Side-chain swaps in an antibody Fv against a halobacterial universal stress protein

The starting design is an antibody Fv that sits across a largely helical surface of a universal stress protein from Halobacteria. VH lies along a helix, while VL covers the helix's beginning and the stretch leading into it. All structures and binding effects here are computed, not measured.

Target sequence: MAIVAAIDDSEGAATVLEEAQTLAADLEEELHAVHVLKRSELVDVLEKDVKGQDPIENYEAQQIGESIVSRALGESTLPDPTVSVRVGDPATEITAYAEKQDARYVVIGGRQRSPTGKALFGSVTQKVIFDSPAPIVSVGLE

Starting design: VH: QITLKESGPTLVKPTQTLTLTCTFSGFSIDDPRLSVSWIRQPPGKALEWLALIFATDKEVNNPSLKSRLTVTKDTSKNQVVLTMTNMDPVDTATYYCARRKAFLPFAYWGQGTLVTVSS VL: DIQMTQSPSSLSTSVGDRVTITCRASQGIRRYLAWYQQKPGKAPKLLIYEASTLESGVASRFSGSGSGTDFTFTISSLQPEDVATYFCQQYGYLPFTFGQGTKLEIK

Numbering is sequential along each chain. Binder residues are marked VH or VL, and unmarked residues belong to the target. At the outset, VH Arg100 forms a salt bridge with Glu60, with VH Phe54 and VH Phe103 packed nearby, and VL Arg30 pairs with Asp44. Each design is made from, and compared with, the best so far, called the incumbent.

If VL Arg30His, VL Tyr93His and VL Phe96Trp are introduced, binding is predicted to weaken greatly. In the incumbent, the arginine pairs with Asp44, the tyrosine rests on Gln53 and Pro55, and the phenylalanine meets Ile56. The new design cannot be placed reliably on the target. Lost charge or crowding at Ile56 could be responsible, but the swaps cannot be separated.

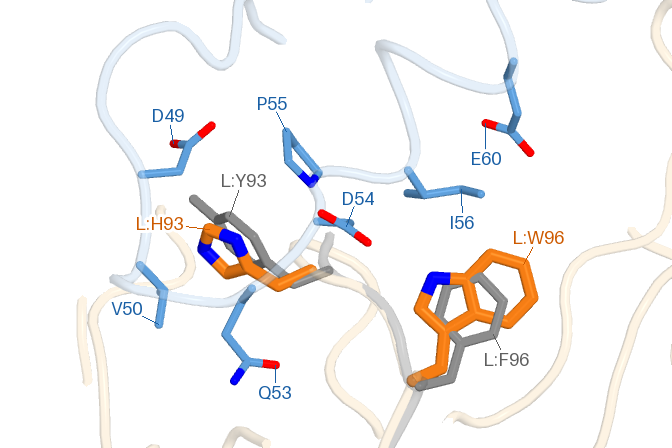
VL Tyr93His and VL Phe96Trp are laid onto the incumbent's pose near Gln53, Pro55 and Ile56, with old side chains gray, new ones orange and target residues blue. The close-ups each come from a single predicted structure, whose polar contacts are dashed; the text counts only contacts that most of the models share.

Consider VH Leu52His with VL Leu94Gln, which sharply worsens predicted binding. The VH leucine only grazes Ile56, whereas the VL leucine packs against Ile56 and Tyr59 and shares a backbone hydrogen bond with Asp54. No dependable pose emerges, perhaps because polar replacements suit this hydrophobic patch poorly.

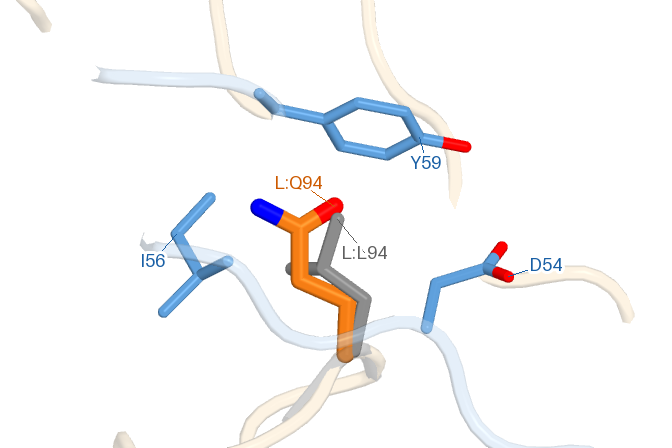
VL Leu94Gln is overlaid on the incumbent's pose beside Asp54, Ile56 and Tyr59.

The prediction for VH Arg100Ala, VL Arg30Tyr and VL Tyr32Asp is that they weaken binding markedly. They remove the arginines paired with Glu60 and Asp44, along with a tyrosine hydrogen-bonded to Glu57 and the Asp44 backbone. The new placement is uncertain, but losing positive charge while adding negative charge plausibly disfavors so acidic a surface.

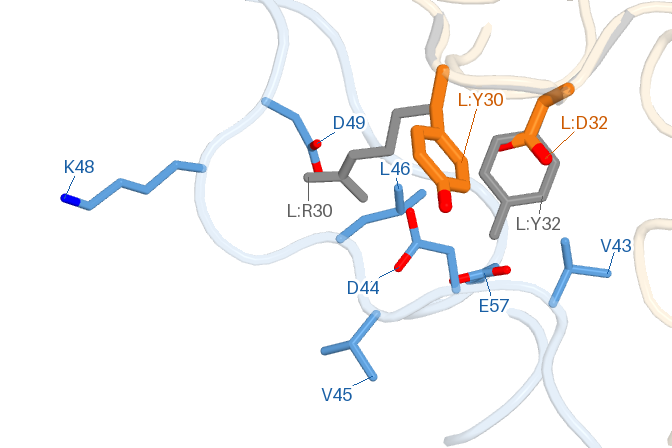
VL Arg30Tyr and VL Tyr32Asp are laid onto the incumbent's pose near Asp44, Leu46 and Glu57.

Given VH Phe54Leu and VH Arg100Tyr, expected binding is much diminished. The incumbent's phenylalanine spreads over Tyr59, Glu60 and Gln63, and its arginine offsets the charge of Glu60. Leucine lacks the flat ring and tyrosine the charge, though without a trustworthy pose either explanation remains an inference.

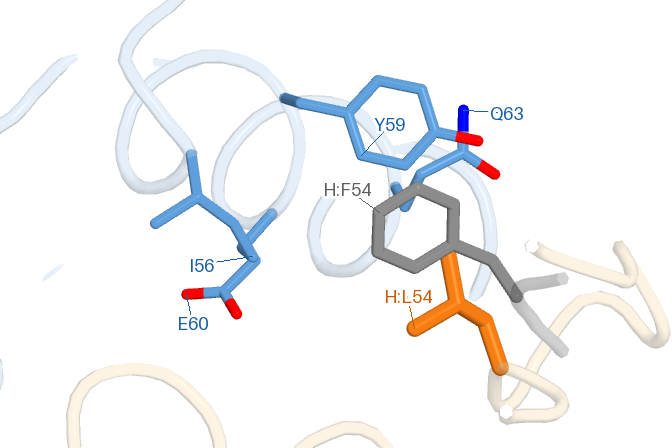
VH Phe54Leu is shown with Ile56, Tyr59, Glu60 and Gln63.

If VH Arg33Ile and VH Phe103Ile are introduced, binding is predicted to weaken. Beforehand, both residues touch Ile64, and the phenylalanine also reaches Leu42, Glu57 and Glu60. A short, branched isoleucine may be unable to span that surface, although the new contacts cannot be established.

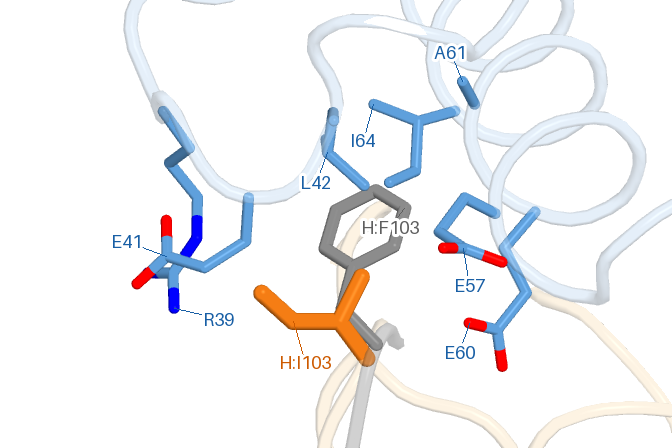
VH Phe103Ile is shown among Leu42, Glu57, Glu60 and Ile64.

Consider VH Arg33Tyr with VL Tyr32Ser, which improves predicted binding. The new VH tyrosine keeps the contact with Ile64, and VH Pro32 gains packing against Ile64 and Ile68. The serine merely brushes Glu57, giving up the old tyrosine's hydrogen bonds and its packing against Val43, Asp44 and Leu46. VL also loses contacts with Val50 and the Asp54 backbone. Better hydrophobic packing by VH may outweigh these losses, though neither swap is tested alone. Both pass into the new incumbent.

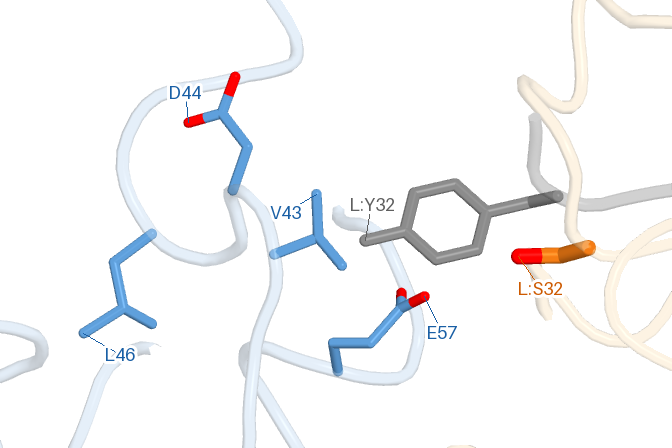
VL Tyr32Ser is shown with Val43, Asp44, Leu46 and Glu57.

The expectation for VH Arg100Ile, VH Phe103Val and VL Tyr93Ile is that they weaken binding severely. Branched aliphatic groups replace the charge paired with Glu60, the ring against Leu42, Glu57 and Ile64, and the ring along Gln53 to Pro55. No convincing pose results, possibly because these side chains lack both reach and charge.

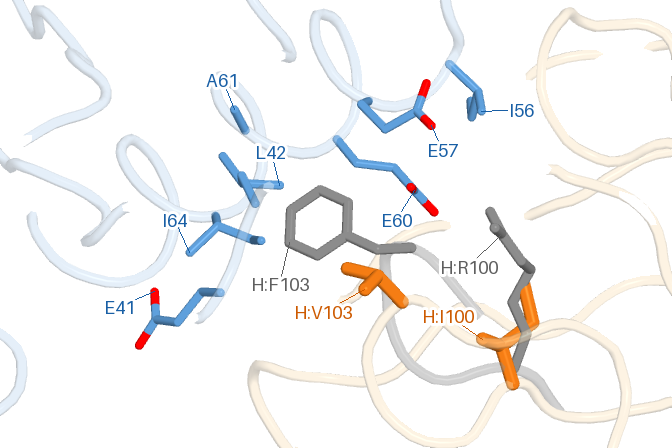
VH Phe103Val and VH Arg100Ile are overlaid on the incumbent's pose near Leu42, Glu57, Glu60 and Ile64.

Given VH Asp30Gln, VL Tyr93Glu and VL Leu94Tyr, expected binding is greatly improved. Where the leucine meets only Ile56, VL Tyr94 packs against Ile56, Tyr59 and Glu60 and hydrogen-bonds to Glu60. VL Glu93 gives up the old packing along Gln53 to Pro55 and just skims Ile56, while VH position 30 stays at the fringe of Ser67 and Arg71. The pose shifts: VL Arg30 pairs with Asp54, VH Phe103 reaches Ala61, and VH Ala102 leaves Glu60. Tyrosine's ring and hydroxyl seem well matched to a hydrophobic patch beside a carboxylate, but the gain belongs to the swaps jointly. All three are carried forward in the new incumbent.

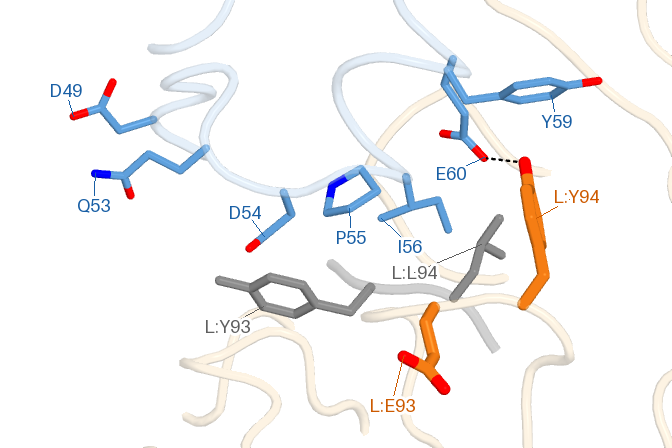
VL Leu94Tyr and VL Tyr93Glu are shown with Gln53, Asp54, Pro55, Ile56, Tyr59 and Glu60.

If VH Lys58Glu and VL Glu50Trp are introduced, predicted binding falls steeply. In the incumbent, the lysine lies against Gln63 and the glutamate forms a salt bridge with Lys48. Tryptophan cannot keep that bridge, and an added carboxylate may be repelled by the acidic helix, but there is no reliable pose to confirm either idea.

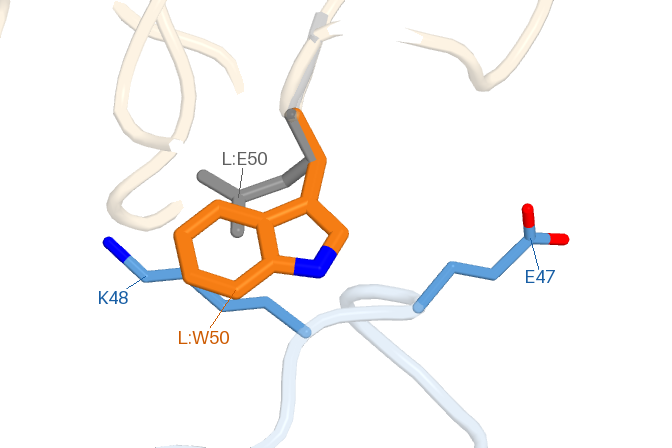
VL Glu50Trp is laid onto the incumbent's pose beside Glu47 and Lys48.

Consider VH Val60Phe with VL Arg30His, which makes modelled binding far worse. The phenylalanine retains valine's contact with Tyr59 and adds Gln63, but the histidine keeps neither arginine's packing against Gln53 nor its bridge to Asp54. As the pose shifts, VH Phe103 gains Leu37, while VH Pro32 loses Ser67, VH Phe54 loses Tyr59 and VH Thr56 loses Glu66. Either added bulk or lost charge could be displacing the Fv.

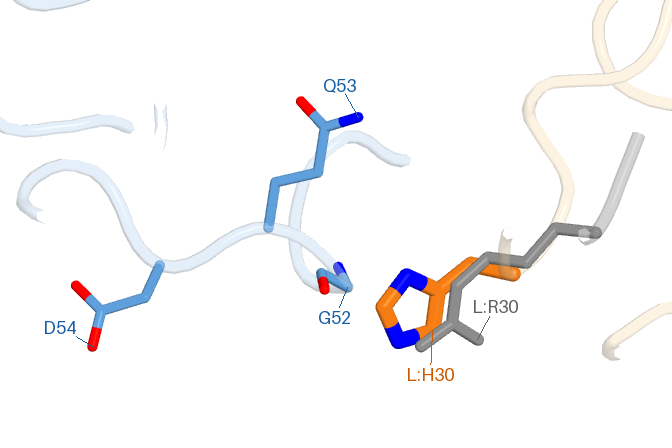
VL Arg30His is shown with Gly52, Gln53 and Asp54.

The prediction for VH Phe54Tyr and VH Leu104Pro is that they weaken binding greatly. The tyrosine preserves the ring's packing and adds a hydrogen bond to Glu60, and VH Tyr33 gains one to Asp9. Proline, however, loses leucine's contacts with Leu46 and Lys48. Neighboring VH Phe103 loses Glu57 and its backbone hydrogen bond to Glu60, and VH Pro32 leaves Ile64. Proline's constrained backbone may distort the loop at a cost that the new hydrogen bonds cannot repay.

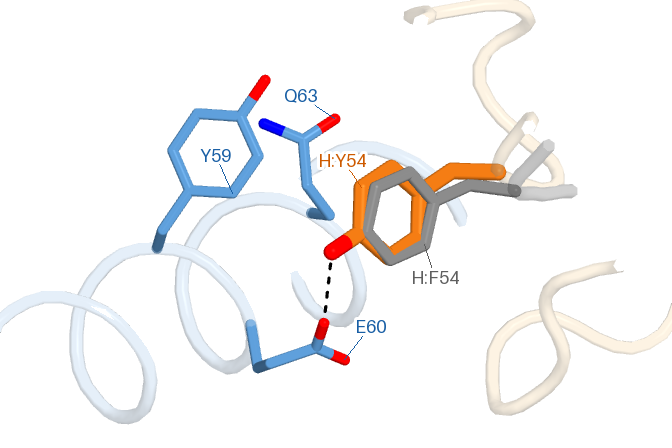
VH Phe54Tyr is shown with Tyr59, Glu60 and Gln63.

Given VH Gln30Asp, VH Lys101Phe and VL Arg30Asn, expected binding is diminished. VH position 30 remains peripheral, and the phenylalanine trades lysine's packing against Leu46 for a glancing contact with Leu42. Asparagine loses Gln53 and holds Asp54 by a hydrogen bond in place of a salt bridge, while VL Tyr94 no longer packs against Glu60. These losses probably add up.

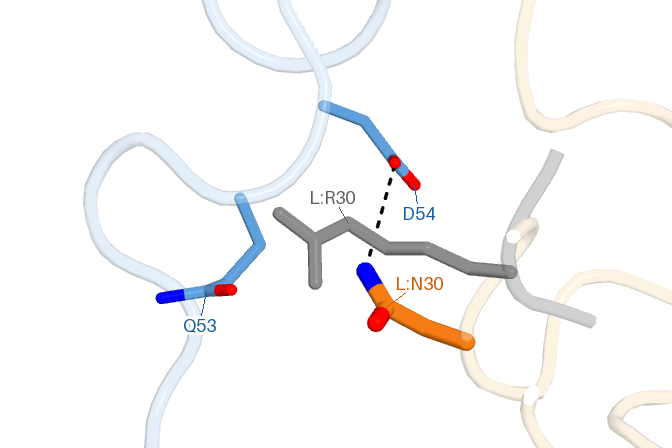
VL Arg30Asn is shown beside Gln53 and Asp54.

If VH Pro32Gln and VH Thr56Asn are introduced, binding is predicted to be far weaker. The incumbent's proline nestles against Ile64, Ser67, Ile68 and Arg71, and its threonine hydrogen-bonds to Gln63 while touching Glu66 and Ser67. The design finds no settled placement, which may mean that compact side chains fit this face of the helix better.

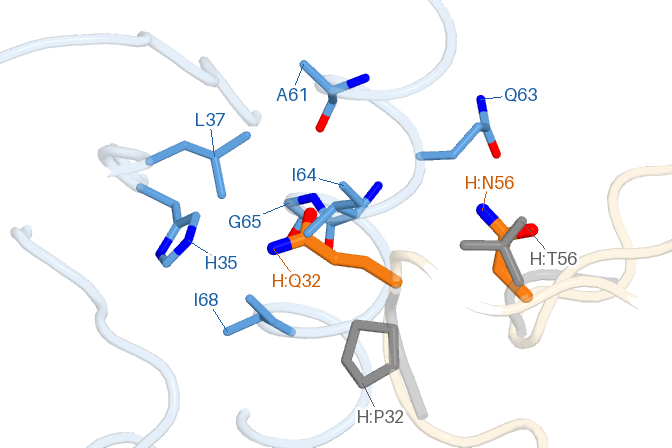
VH Pro32Gln and VH Thr56Asn are overlaid on the incumbent's pose near Gln63, Ile64 and Ile68.

Consider VL Tyr49Arg with VL Glu50Arg, which worsens predicted binding. The framework tyrosine's hydrogen bond to Glu47 disappears, and its replacement finds no stable partner. VL Arg50 rests against Val45, the salt bridge with Lys48 is gone, and VL Tyr94 loses its packing against Glu60. Local charge pairing appears to matter more here than the target's overall acidity.

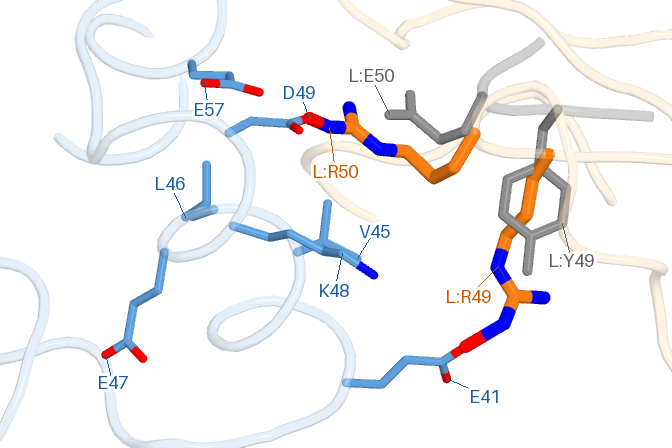
VL Tyr49Arg and VL Glu50Arg are shown with Val45, Glu47 and Lys48.

The expectation for VH Tyr33Val and VH Phe103Asn is that they weaken binding sharply. In the incumbent, the tyrosine covers Leu37 and Ile64, while the phenylalanine lies among Leu46, Lys48, Val50, Glu57, Glu60, Ala61 and Ile64. No credible pose is obtained, and the smaller replacements would presumably leave much of this surface uncovered.

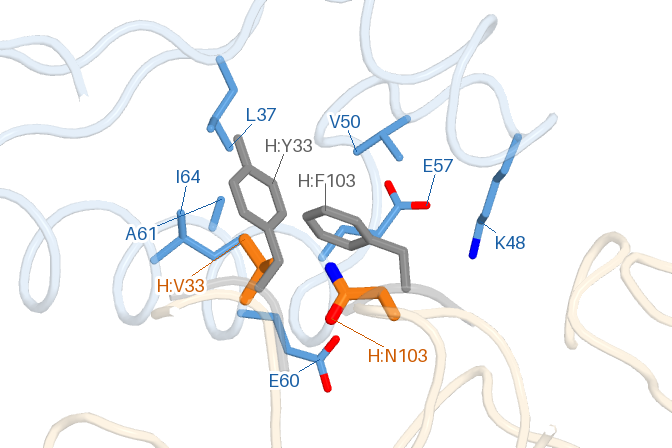
VH Phe103Asn and VH Tyr33Val are laid onto the incumbent's pose near Leu37, Lys48, Glu60 and Ile64.

The best design overall therefore carries VH Asp30Gln, VH Arg33Tyr, VL Tyr32Ser, VL Tyr93Glu and VL Leu94Tyr. Its interface is modelled with confidence, and its predicted binding is far better than that of the starting design.

Final design: VH: QITLKESGPTLVKPTQTLTLTCTFSGFSIQDPYLSVSWIRQPPGKALEWLALIFATDKEVNNPSLKSRLTVTKDTSKNQVVLTMTNMDPVDTATYYCARRKAFLPFAYWGQGTLVTVSS VL: DIQMTQSPSSLSTSVGDRVTITCRASQGIRRSLAWYQQKPGKAPKLLIYEASTLESGVASRFSGSGSGTDFTFTISSLQPEDVATYFCQQYGEYPFTFGQGTKLEIK

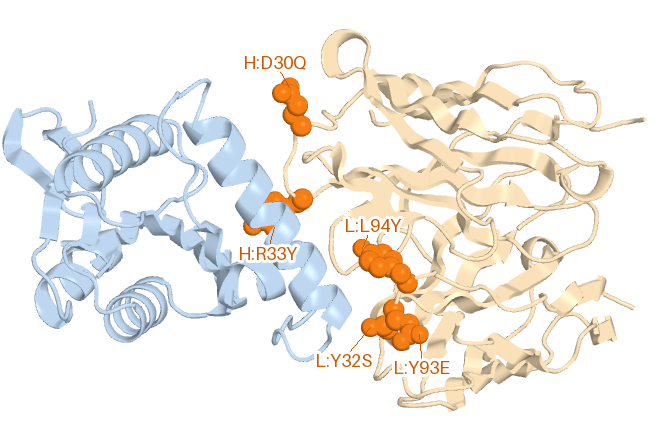
The final complex is shown with the target pale blue, the binder pale orange and the side chains that differ from the start as orange spheres.

For this target, the predictions favor aromatic packing along the helix from Ile56 to Ile64, with phenylalanine at VH 54 and VH 103 and tyrosine at VH 33 and VL 94. They also favor polar partners for Glu60, supplied by VH Arg100, VL Tyr94 and the backbone of VH Phe103. Compact VH Pro32 and VH Thr56 fit farther along the helix, and VH Leu104 covers Leu46 and Lys48. Along the adjoining loop, the preferred design matches charges locally, pairing VL Arg30 with Asp54 and VL Glu50 with Lys48, while the original tyrosines at VL 32 and VL 93 appear dispensable.

The predictions disfavor designs that remove the ring at VH 103, break those salt bridges, place proline at VH 104 or put glutamine at VL 94. Because every design combines swaps, these preferences at individual positions remain inferences, best supported where losses recur: VH Arg100, VH Phe103 and VL Arg30.